The starting design is a 65-residue minibinder that lays its first strand alongside a strand of its target, a NEW3 domain-containing protein from Vibrio parahaemolyticus. The structures here, and every change in binding, are computed rather than measured.

Target sequence: MGYSVTVTNNDGDGCATSNFAIEASAPSGWVTTASQLNLAPGASDTVTVDVTSDQAAIDGTYGITFNVTNVTDTDYDASATANYVVETAVEACQLSTPFLIMSTNQNGDFEPGSTVSYTATVTNQDSATCDATTVTLAANVPNGWSANSGAMTLIPGETQSITMTVTSSTEATDGTYNIVINAKHSADASLNASQVVSVSIVAPVTGNNAPAAQNDSVTLTS

Starting binder sequence: RRFRDDDDDRWRPRGPSFRIINLGDDDEEEVVEATMYRYYREDDDDDDEEPVFEGYNVRRYRRRR

In silico complex, binder last:
């Protein structure tokens, strides 16, 4: 830490030019710099005095005593104490996009109107000094479909999982449907992540499969 | 106000003054100013120029940058 020290020689204008020593007294193990200035009566000049705290110094406010002495006539001096604040540097909170992974314990084809379950695993990627945040989960589903929403409160670096479900319409037609799951940081909605899961819908065959009139029914024995 | 002996004032040593500004603060600067003072006993028949009291006048304040 640097201190700007400006010294004035207050001697009468008939006096000689003098040298002034500038010294700082700090706690044991601290490092200080010393300087000198050569000043004529009435003159001022400035030096920088550096004070470095001991690496083991605890946080707090310390007194640094500055002494300015006329080296030629040491009866003439001045002294005062300045504050030195030791404070451990703390990085500012930096918000980040949540990390989202989707997994499923169900695979294959599903009937219209059925419910499919997914595990959403979310990591809060905020820097360590941030407060806990809520990450909200939502699914974008086709018309007539439903899904739950989710929320979880995570401290920085924490990972949690939640079950999300998607229920297809009873009117859903056969096909593969892409469902977008989005995890959104509550403190900054622009920080969001998406994953896509696919749902294959195959309607069951109603129980009346009339046999073919030809001998093609061999395929039915497979 | 004015001493009879202006020539003595020209040859009179005085304590230095100094001003400290802490360079590490972005919002405020702590300023410390110090000057030596001395009091002498008036007309004491004593030639020896020893002061009755001495010390430092210190002023401390904060200013915005």
């Amino acid at each position: 830490m640097g201190y700007s020290v400006t010294v004035t020689n207050n001697d009468g204008d008939g006096c000689a030019t003098s040298n002034f020593a500038i010294e700082a007294s700090a706690p044991s193990g601290w490092v200080t710099t010393a300087s000198q200035l050569n000043l004529a009566p009435g003159a001022s000049d400035t030096v920088t005095v550096d004070v470095t705290s001991d690496q083991a110094a605890i946080d707090g406010t310390y007194g640094i005593t500055f002494n300015v002495t006329n080296v030629t006539d040491t009866d003439y001096d001045a002294s005062a104490t300045a504050n030195y604040v030791v404070e451990t540097a703390v990085e500012a909170c930096q918000l980040s996009t949540p990390f989202l992974i989707m997994s499923t314990n169900q695979n294959g084809d599903f009937e219209p109107g059925s419910t499919v379950s997914y595990t959403a695993t979310v990591t809060n990627q905020d820097s360590a000094t941030c407060d806990a945040t809520t990450v909200t989960l939502a699914a974008n589903v086709p018309n007539g479909w439903s899904a739950n929403s989710g929320a979880m409160t995570l401290i920085p670096g924490e990972t949690q999982s939640i079950t999300m479900t998607v229920t297809s319409s009873t009117e859903a037609t056969d096909g593969t449907y892409n469902i977008v799951i989005n995890a959104k940081h509550s403190a900054d909605a622009s920080l969001n992540a998406s994953q896509v899961v696919s749902v294959s819908i195959v309607a069951p065959v109603t129980g009346n499969n009339a046999p073919a009139a030809q001998n093609d029914s061999v395929t039915l024995t497979s | 106000r004015r001493f009879r002996d202006d020539d003595d004032d020209r040859w009179r040593p005085r304590g230095p003054s100094f001003r400290i500004i802490n360079l590490g603060d972005d919002d405020e600067e702590e300023v410390v100013e110090a000057t030596m003072y001395r009091y002498y006993r008036e007309d004491d028949d004593d030639d020896d120029e020893e002061p009755v009291f001495e010390g430092y006048n210190v002023r401390r304040y904060r200013r915005r940058r």

The binder's S17, R19, I21 and L23 form backbone hydrogen bonds with the target's T8, T6, S4 and G2. Between them, the binder's P16, F18 and I20 rest on a largely hydrophobic target surface that includes V5, F20, F66 and V68. The binder's second and third strands reach the target from D75 to N83. Each variant is compared with the parent, the best design so far, and its mutations are kept only if it improves on that parent.

Is the P16→V variant predicted to be a stronger binder than the starting design? Yes, stronger. In the binder's first strand, proline lies against the target's F20, V68, Y76 and D77. Valine keeps F20 and D77 and adds a backbone hydrogen bond to the target's N10. Nearby, the binder's P13 pairs with the target's G12, while its R10 and W11 let go of the target's loop. Valine suits a strand better than proline, which may help, though the contacts do not single out a cause. This variant becomes the parent.

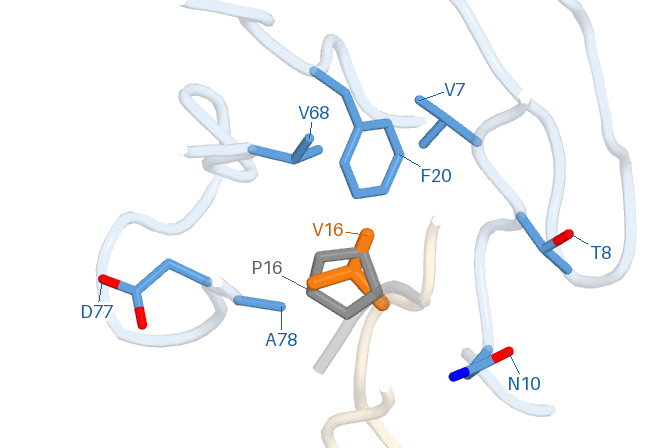
P16→V near the target's N10, F20 and D77, with the old side chain gray, the new one orange and target residues blue. The close-ups each come from a single predicted structure, whose polar contacts are dashed; only those that persist from model to model count as bonds in the text.

How does the V16→I variant compare with the parent in predicted affinity? It falls short. Isoleucine retains valine's contacts and also reaches the target's V68, T69 and Y76. Elsewhere, the binder's S17 gains a hydrogen bond to the target's N10 and its M36 loses one. These changes do not clearly explain the drop, but they show that touching more of the target need not help.

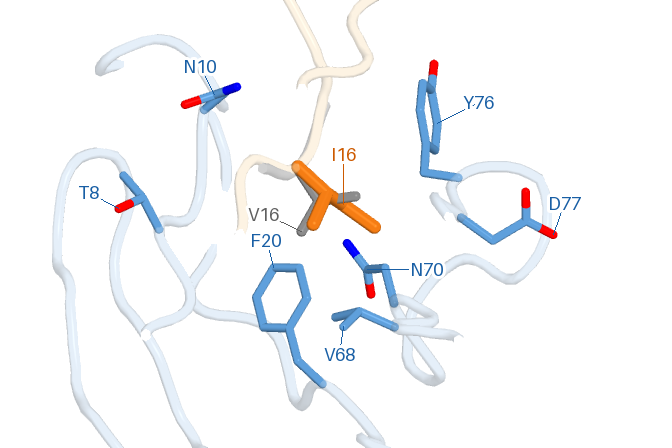
V16→I with the target's F20, V68, Y76 and D77.

If the binder carried F18→Y + R19→F, would its predicted binding get stronger? No, it would weaken sharply, and the model finds no reliable placement for it. In the parent, F18 sits among the target's V5, V7, F66, V68 and A78 to A80, while R19 pairs with the target's T6 through its backbone. A hydroxyl may be awkward in that greasy patch, or an aromatic ring may suit position 19 poorly. The two effects cannot be separated here.

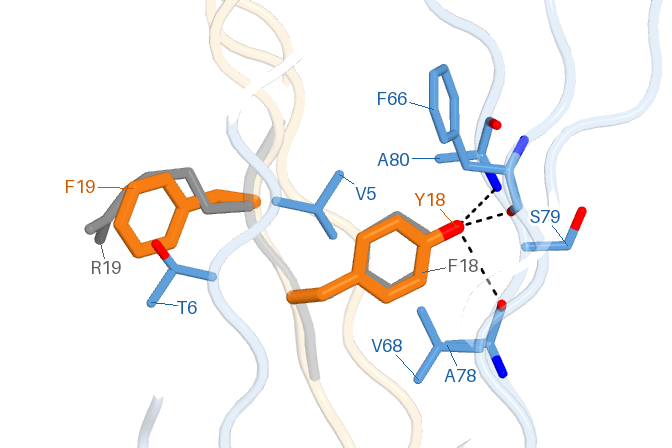
F18→Y + R19→F with the target's V5, T6, F66 and V68.

Should P13→S + A34→L be avoided? As a pair, yes, since predicted binding drops. Serine keeps proline's backbone pairing with the target's G12 and adds hydrogen bonds to the backbone of N10 and G12. In the binder's second strand, leucine presses on the target's A78 to A80, which alanine only grazes. Meanwhile the binder's V16, F18 and I20 lose touch with the target's D77, F66 and A82, respectively. The bulkier leucine may be nudging the first strand aside, though neither mutation is tested alone.

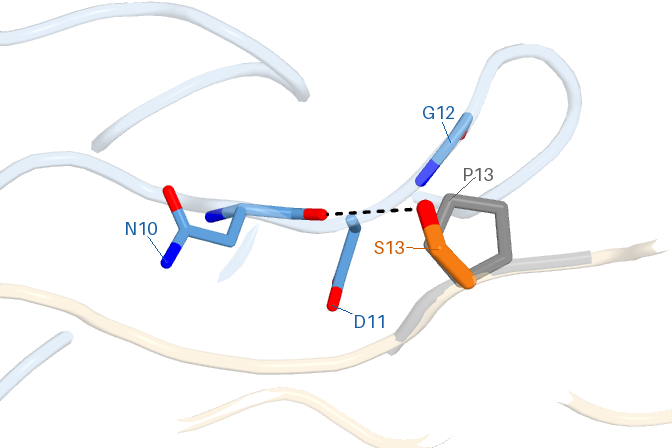
P13→S beside the target's N10, D11 and G12.

By the best estimate, does R14→A + R19→W strengthen, weaken or preserve binding? It weakens it greatly, by this estimate. The binder's R14 forms salt bridges with D11 and D73 in the target's loops and leans on Y76. Alanine keeps only the Y76 contact. Tryptophan preserves the backbone pairing with the target's T6 and packs against it, and the binder's R2 picks up a salt bridge with D11. Removing a positive charge from between acidic residues is a plausible cost, but the tryptophan may share the blame.

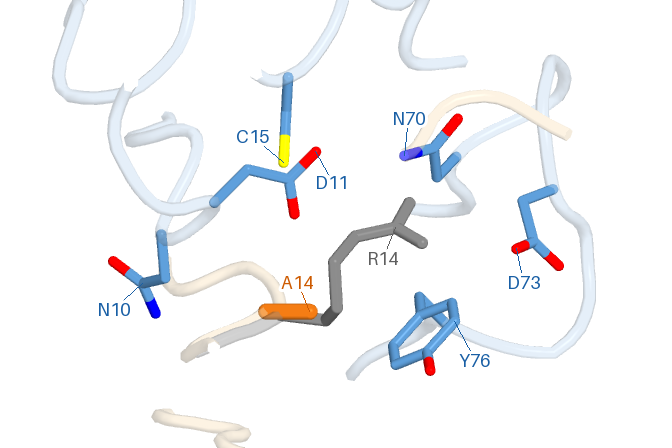
R14→A with the target's D11, D73 and Y76.

Is the E30→R + Y56→D variant expected to bind more strongly than the parent? No, far more weakly. The second strand's E30 hydrogen-bonds to the target's N83, whereas arginine finds no lasting partner. The binder's M36 also loses its backbone bond to the target's N10. Position 56, in the third strand, has no stable target contact in either this parent or the variant. Aspartate is a poor strand former and might unsettle the binder's own sheet, a cost that interface contacts would not show.

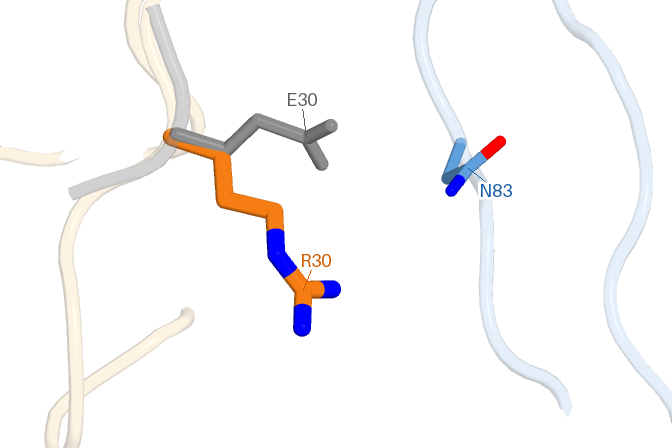
E30→R beside the target's N83.

How does F18→Y + L23→A compare with the parent in modelled affinity? It falls far short. Tyrosine keeps all of phenylalanine's packing and adds hydrogen bonds to the target's backbone at F66, A78 and A80. Just past the end of the binder's first strand, L23 pairs with the target's G2 and covers G2, Y3 and S4, and alanine gives all of that up. A loosened strand end is a likely contributor, although the tyrosine cannot be cleared.

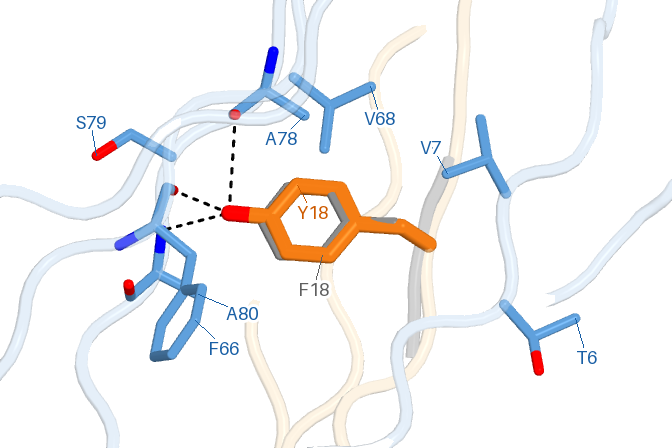
F18→Y among the target's V7, F66, V68, A78 and A80.

If the binder carried G15→R, would the model expect tighter binding? No, it expects much weaker binding and cannot settle on a bound arrangement. The backbone of the binder's G15 hydrogen-bonds with the target's N10 and D11. Arginine might seem a natural partner for that aspartate, but glycine takes up little room and allows backbone angles that other residues resist. Either property could be needed this close to the target's loop.

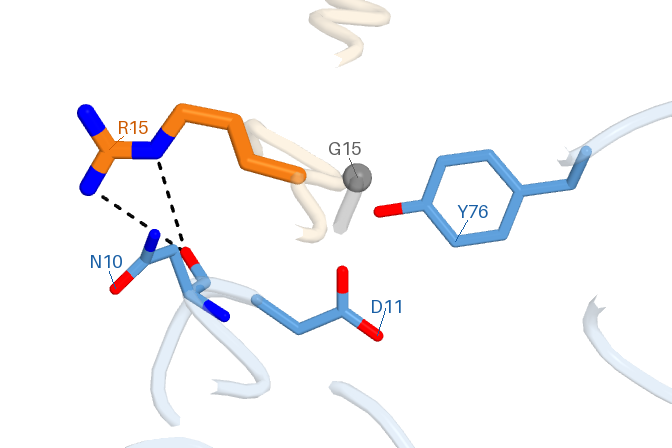
G15→R near the target's N10, D11 and Y76.

Should F18→R + R38→K be avoided? Yes, predicted binding drops steeply, and no dependable complex emerges. The first mutation puts a charge where the binder's F18 meets the target's valines and F66, and burying a charge there is probably costly. The second is chemically milder, but it alters a second-strand residue that bonds to the backbone of the target's D75 and rests on Y76, so it may contribute too.

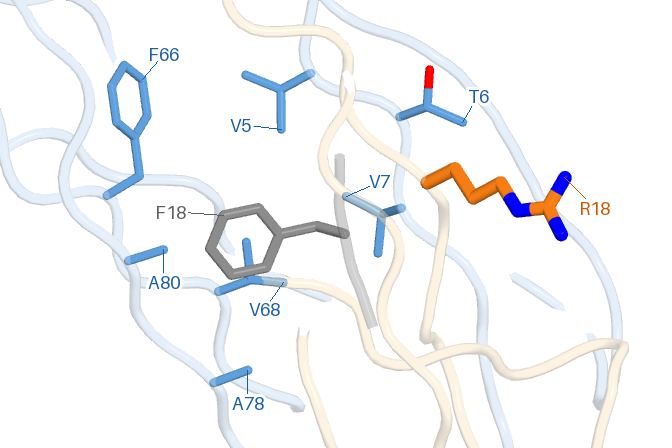
F18→R, with the variant laid onto the parent's pose, among the target's V5, V7, F66 and V68.

Is I21→S + M36→F estimated to strengthen, weaken or preserve binding? The estimate is that it weakens it. Serine maintains the backbone pairing with the target's S4, though it favors strands less than isoleucine does. In the second strand, phenylalanine keeps methionine's contact with the target's Y76 but loses D77 and the backbone bond to N10. The binder's R38 also releases the target's D75. A rigid ring may fit this spot poorly, but the serine's share is unknown.

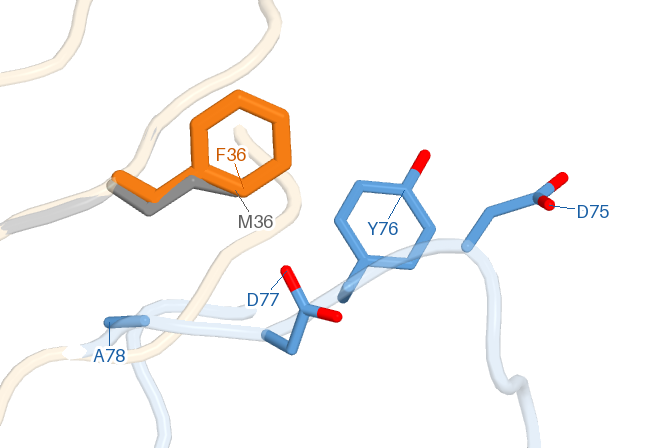
M36→F with the target's D75, Y76, D77 and A78.

Is the V16→F variant a stronger binder than the parent in the prediction? No, about equivalent. The ring adds the target's V68, Y76 and A78 to valine's F20 and D77, but the backbone bond to N10 goes. The binder's F18 also slips off the target's F66, and its I20 off A82. Gains and losses may cancel. Since phenylalanine is tolerated where the smaller isoleucine does worse, size alone cannot explain position 16. The parent keeps valine.

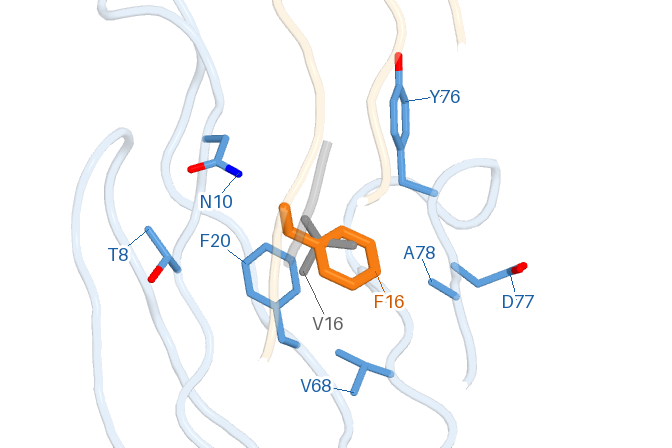
V16→F with the target's F20, V68, Y76, D77 and A78.

How does P13→R + N22→D compare with the parent in computed affinity? It outperforms it. Arginine retains the backbone pairing with the target's G12 and adds a hydrogen bond to the backbone of N10. At the other end of the first strand, aspartate lies against the target's M1 and Y3, just as asparagine does. A positive charge may suit the acidic target loop, although arginine makes no salt bridge there. Serine at 13 also bonds to N10 in a variant that fares worse, so that bond is no guarantee. The credit belongs to the pair, and both mutations join V16 in the new parent.

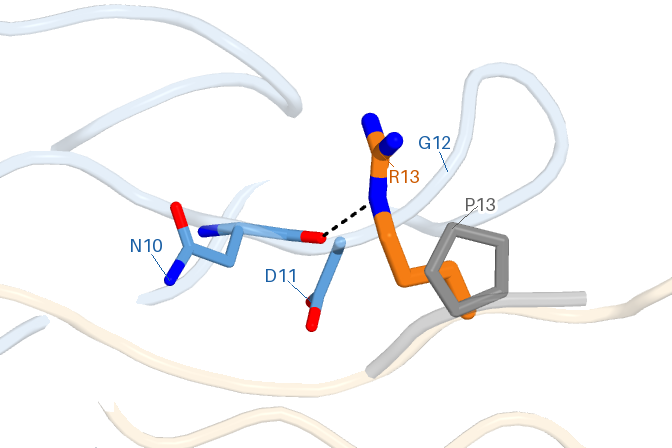
P13→R beside the target's N10, D11 and G12.

If the binder carried F18→L + E30→R, would its modelled binding get stronger? No, it would weaken instead. Leucine still meets the target's F66, V68, A78 and S79 but no longer reaches V5, V7 or A80. Arginine again loses the hold that the binder's E30 has on the target's N83. The binder's I20 shifts from the target's A82 to A80, and its D22 leaves M1. A less well filled patch and the missing polar contact could both matter.

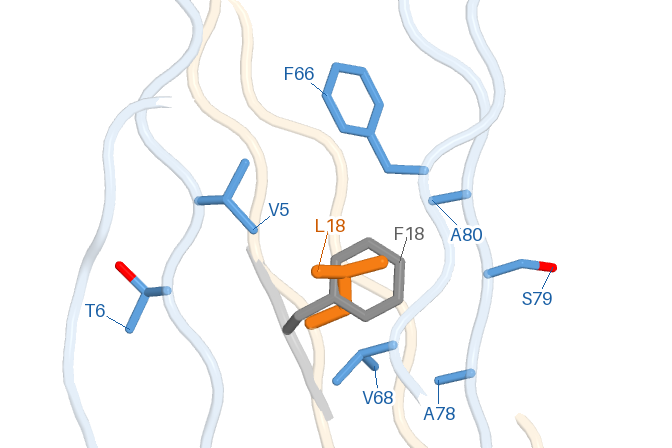
F18→L with the target's V5, F66, V68 and A80.

Should F18→I + I21→V be avoided? Not necessarily, as the pair is predicted to be neutral. Isoleucine gives up the target's V7 and A80 but, unlike leucine, keeps V5. Valine preserves the backbone pairing with the target's S4. Among other small shifts, the binder's V16 reaches the target's V68 and its V32 reaches A80, perhaps compensating. Position 18 evidently need not be aromatic, at least alongside V21. Neither mutation is kept.

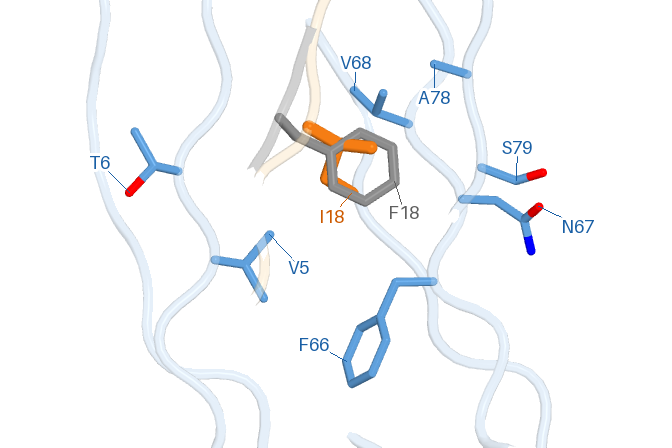
F18→I with the target's V5, F66, V68 and A78.

By the best estimate, does W11→Y + M36→L strengthen, weaken or preserve binding? It preserves it, by this estimate. Neither aromatic residue at binder position 11 stays in contact with the target. Leucine reproduces methionine's packing on the target's Y76 and its backbone bond to N10, and the binder's Y37 gains a contact with N10. With so little changed, a tie is unsurprising, and the parent stands.

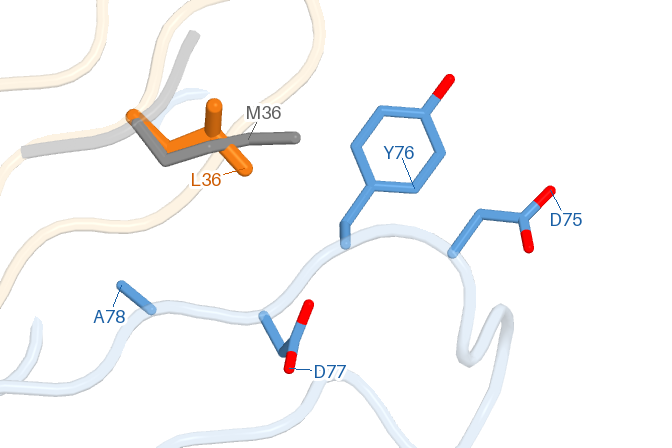
M36→L with the target's D75, Y76 and D77.

Is the F18→Y + I20→V variant predicted to bind more strongly than the parent? No, more weakly. Tyrosine again hydrogen-bonds to the target's backbone at F66, A78 and A80, this time without packing on A80. The shorter valine keeps the target's Y3 and F66 but trades A82 for V5. Every variant carrying Y18 has fared worse, which suggests that its hydrogen bonds may not repay the cost of burying a hydroxyl. Each also carries another mutation, so this remains an inference.

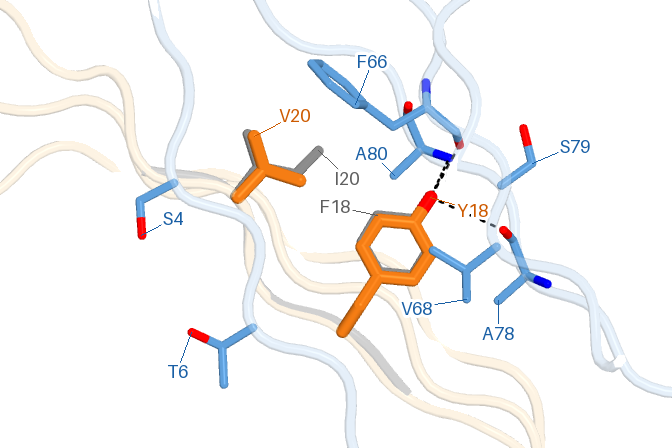
F18→Y + I20→V with the target's F66, V68, A78 and A80.

How does the E42→R variant compare with the parent in expected affinity? It matches it closely. The glutamate sits in a binder loop with no persistent target contact, and arginine only brushes the target's D13. An opposite charge at the fringe of the interface seems to add little, so E42 stays.

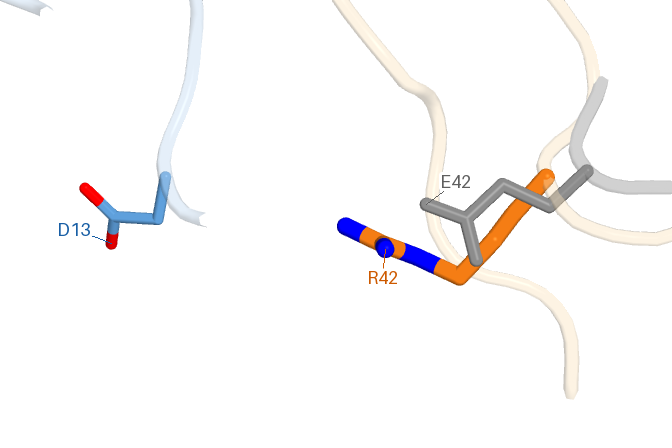
E42→R near the target's D13.

If the binder carried D22→E + A34→D, would its predicted binding get stronger? No, it would weaken greatly, with no convincing bound structure. Glutamate lengthens the side chain that rests on the target's M1 and Y3. Aspartate puts a charge where the binder's A34 lightly meets the target's A78 to A80, a stretch that F18 also packs against. Charge beside that nonpolar contact seems the likelier problem, but the mutations are not tested separately.

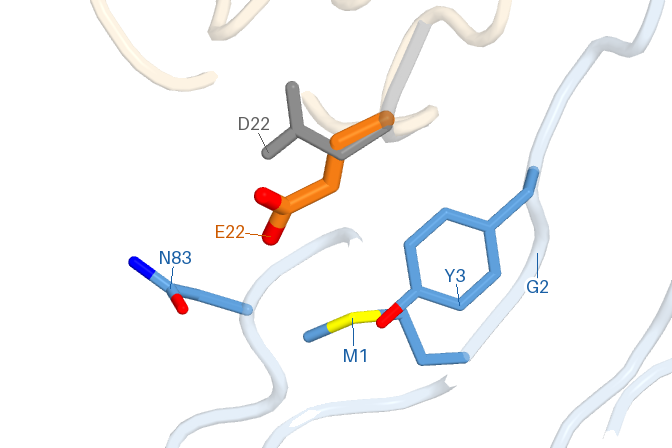
D22→E with the target's M1, G2, Y3 and N83.

The best design overall carries P13→R + P16→V + N22→D. It is predicted to bind far better than the starting design, and its interface is modelled with confidence.

Final binder sequence: RRFRDDDDDRWRRRGVSFRIIDLGDDDEEEVVEATMYRYYREDDDDDDEEPVFEGYNVRRYRRRR

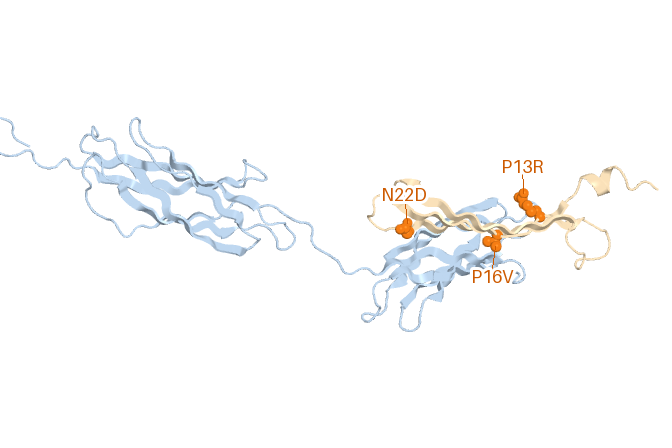
The final complex, with the target pale blue, the binder pale orange and the side chains that differ from the start as orange spheres.

For this target, the predictions favor a binder strand whose backbone pairs with the target's G2, S4, T6, T8, N10 and G12. Along that strand they favor glycine at 15, valine or phenylalanine at 16, and phenylalanine or isoleucine at 18, facing the target's V5, F66 and V68. The binder's I20 and L23 extend the hydrophobic contact toward the target's Y3, and methionine or leucine at 36 covers the target's Y76.

Around this core, the favored design uses polar side chains: R14 between the target's D11 and D73, E30 at its N83, and R13 and D22 as a pair at opposite ends of the strand. Binder positions 11 and 42 appear more forgiving.

The clearest single mutations to avoid are arginine at 15 and isoleucine at 16. With less certainty, because the evidence comes from paired mutations, the predictions also disfavor a charge or hydroxyl at 18, bulk or charge at 34, aromatic rings at 19 or 36, serine at 21, aspartate at 56, and the loss of R14, L23 or E30.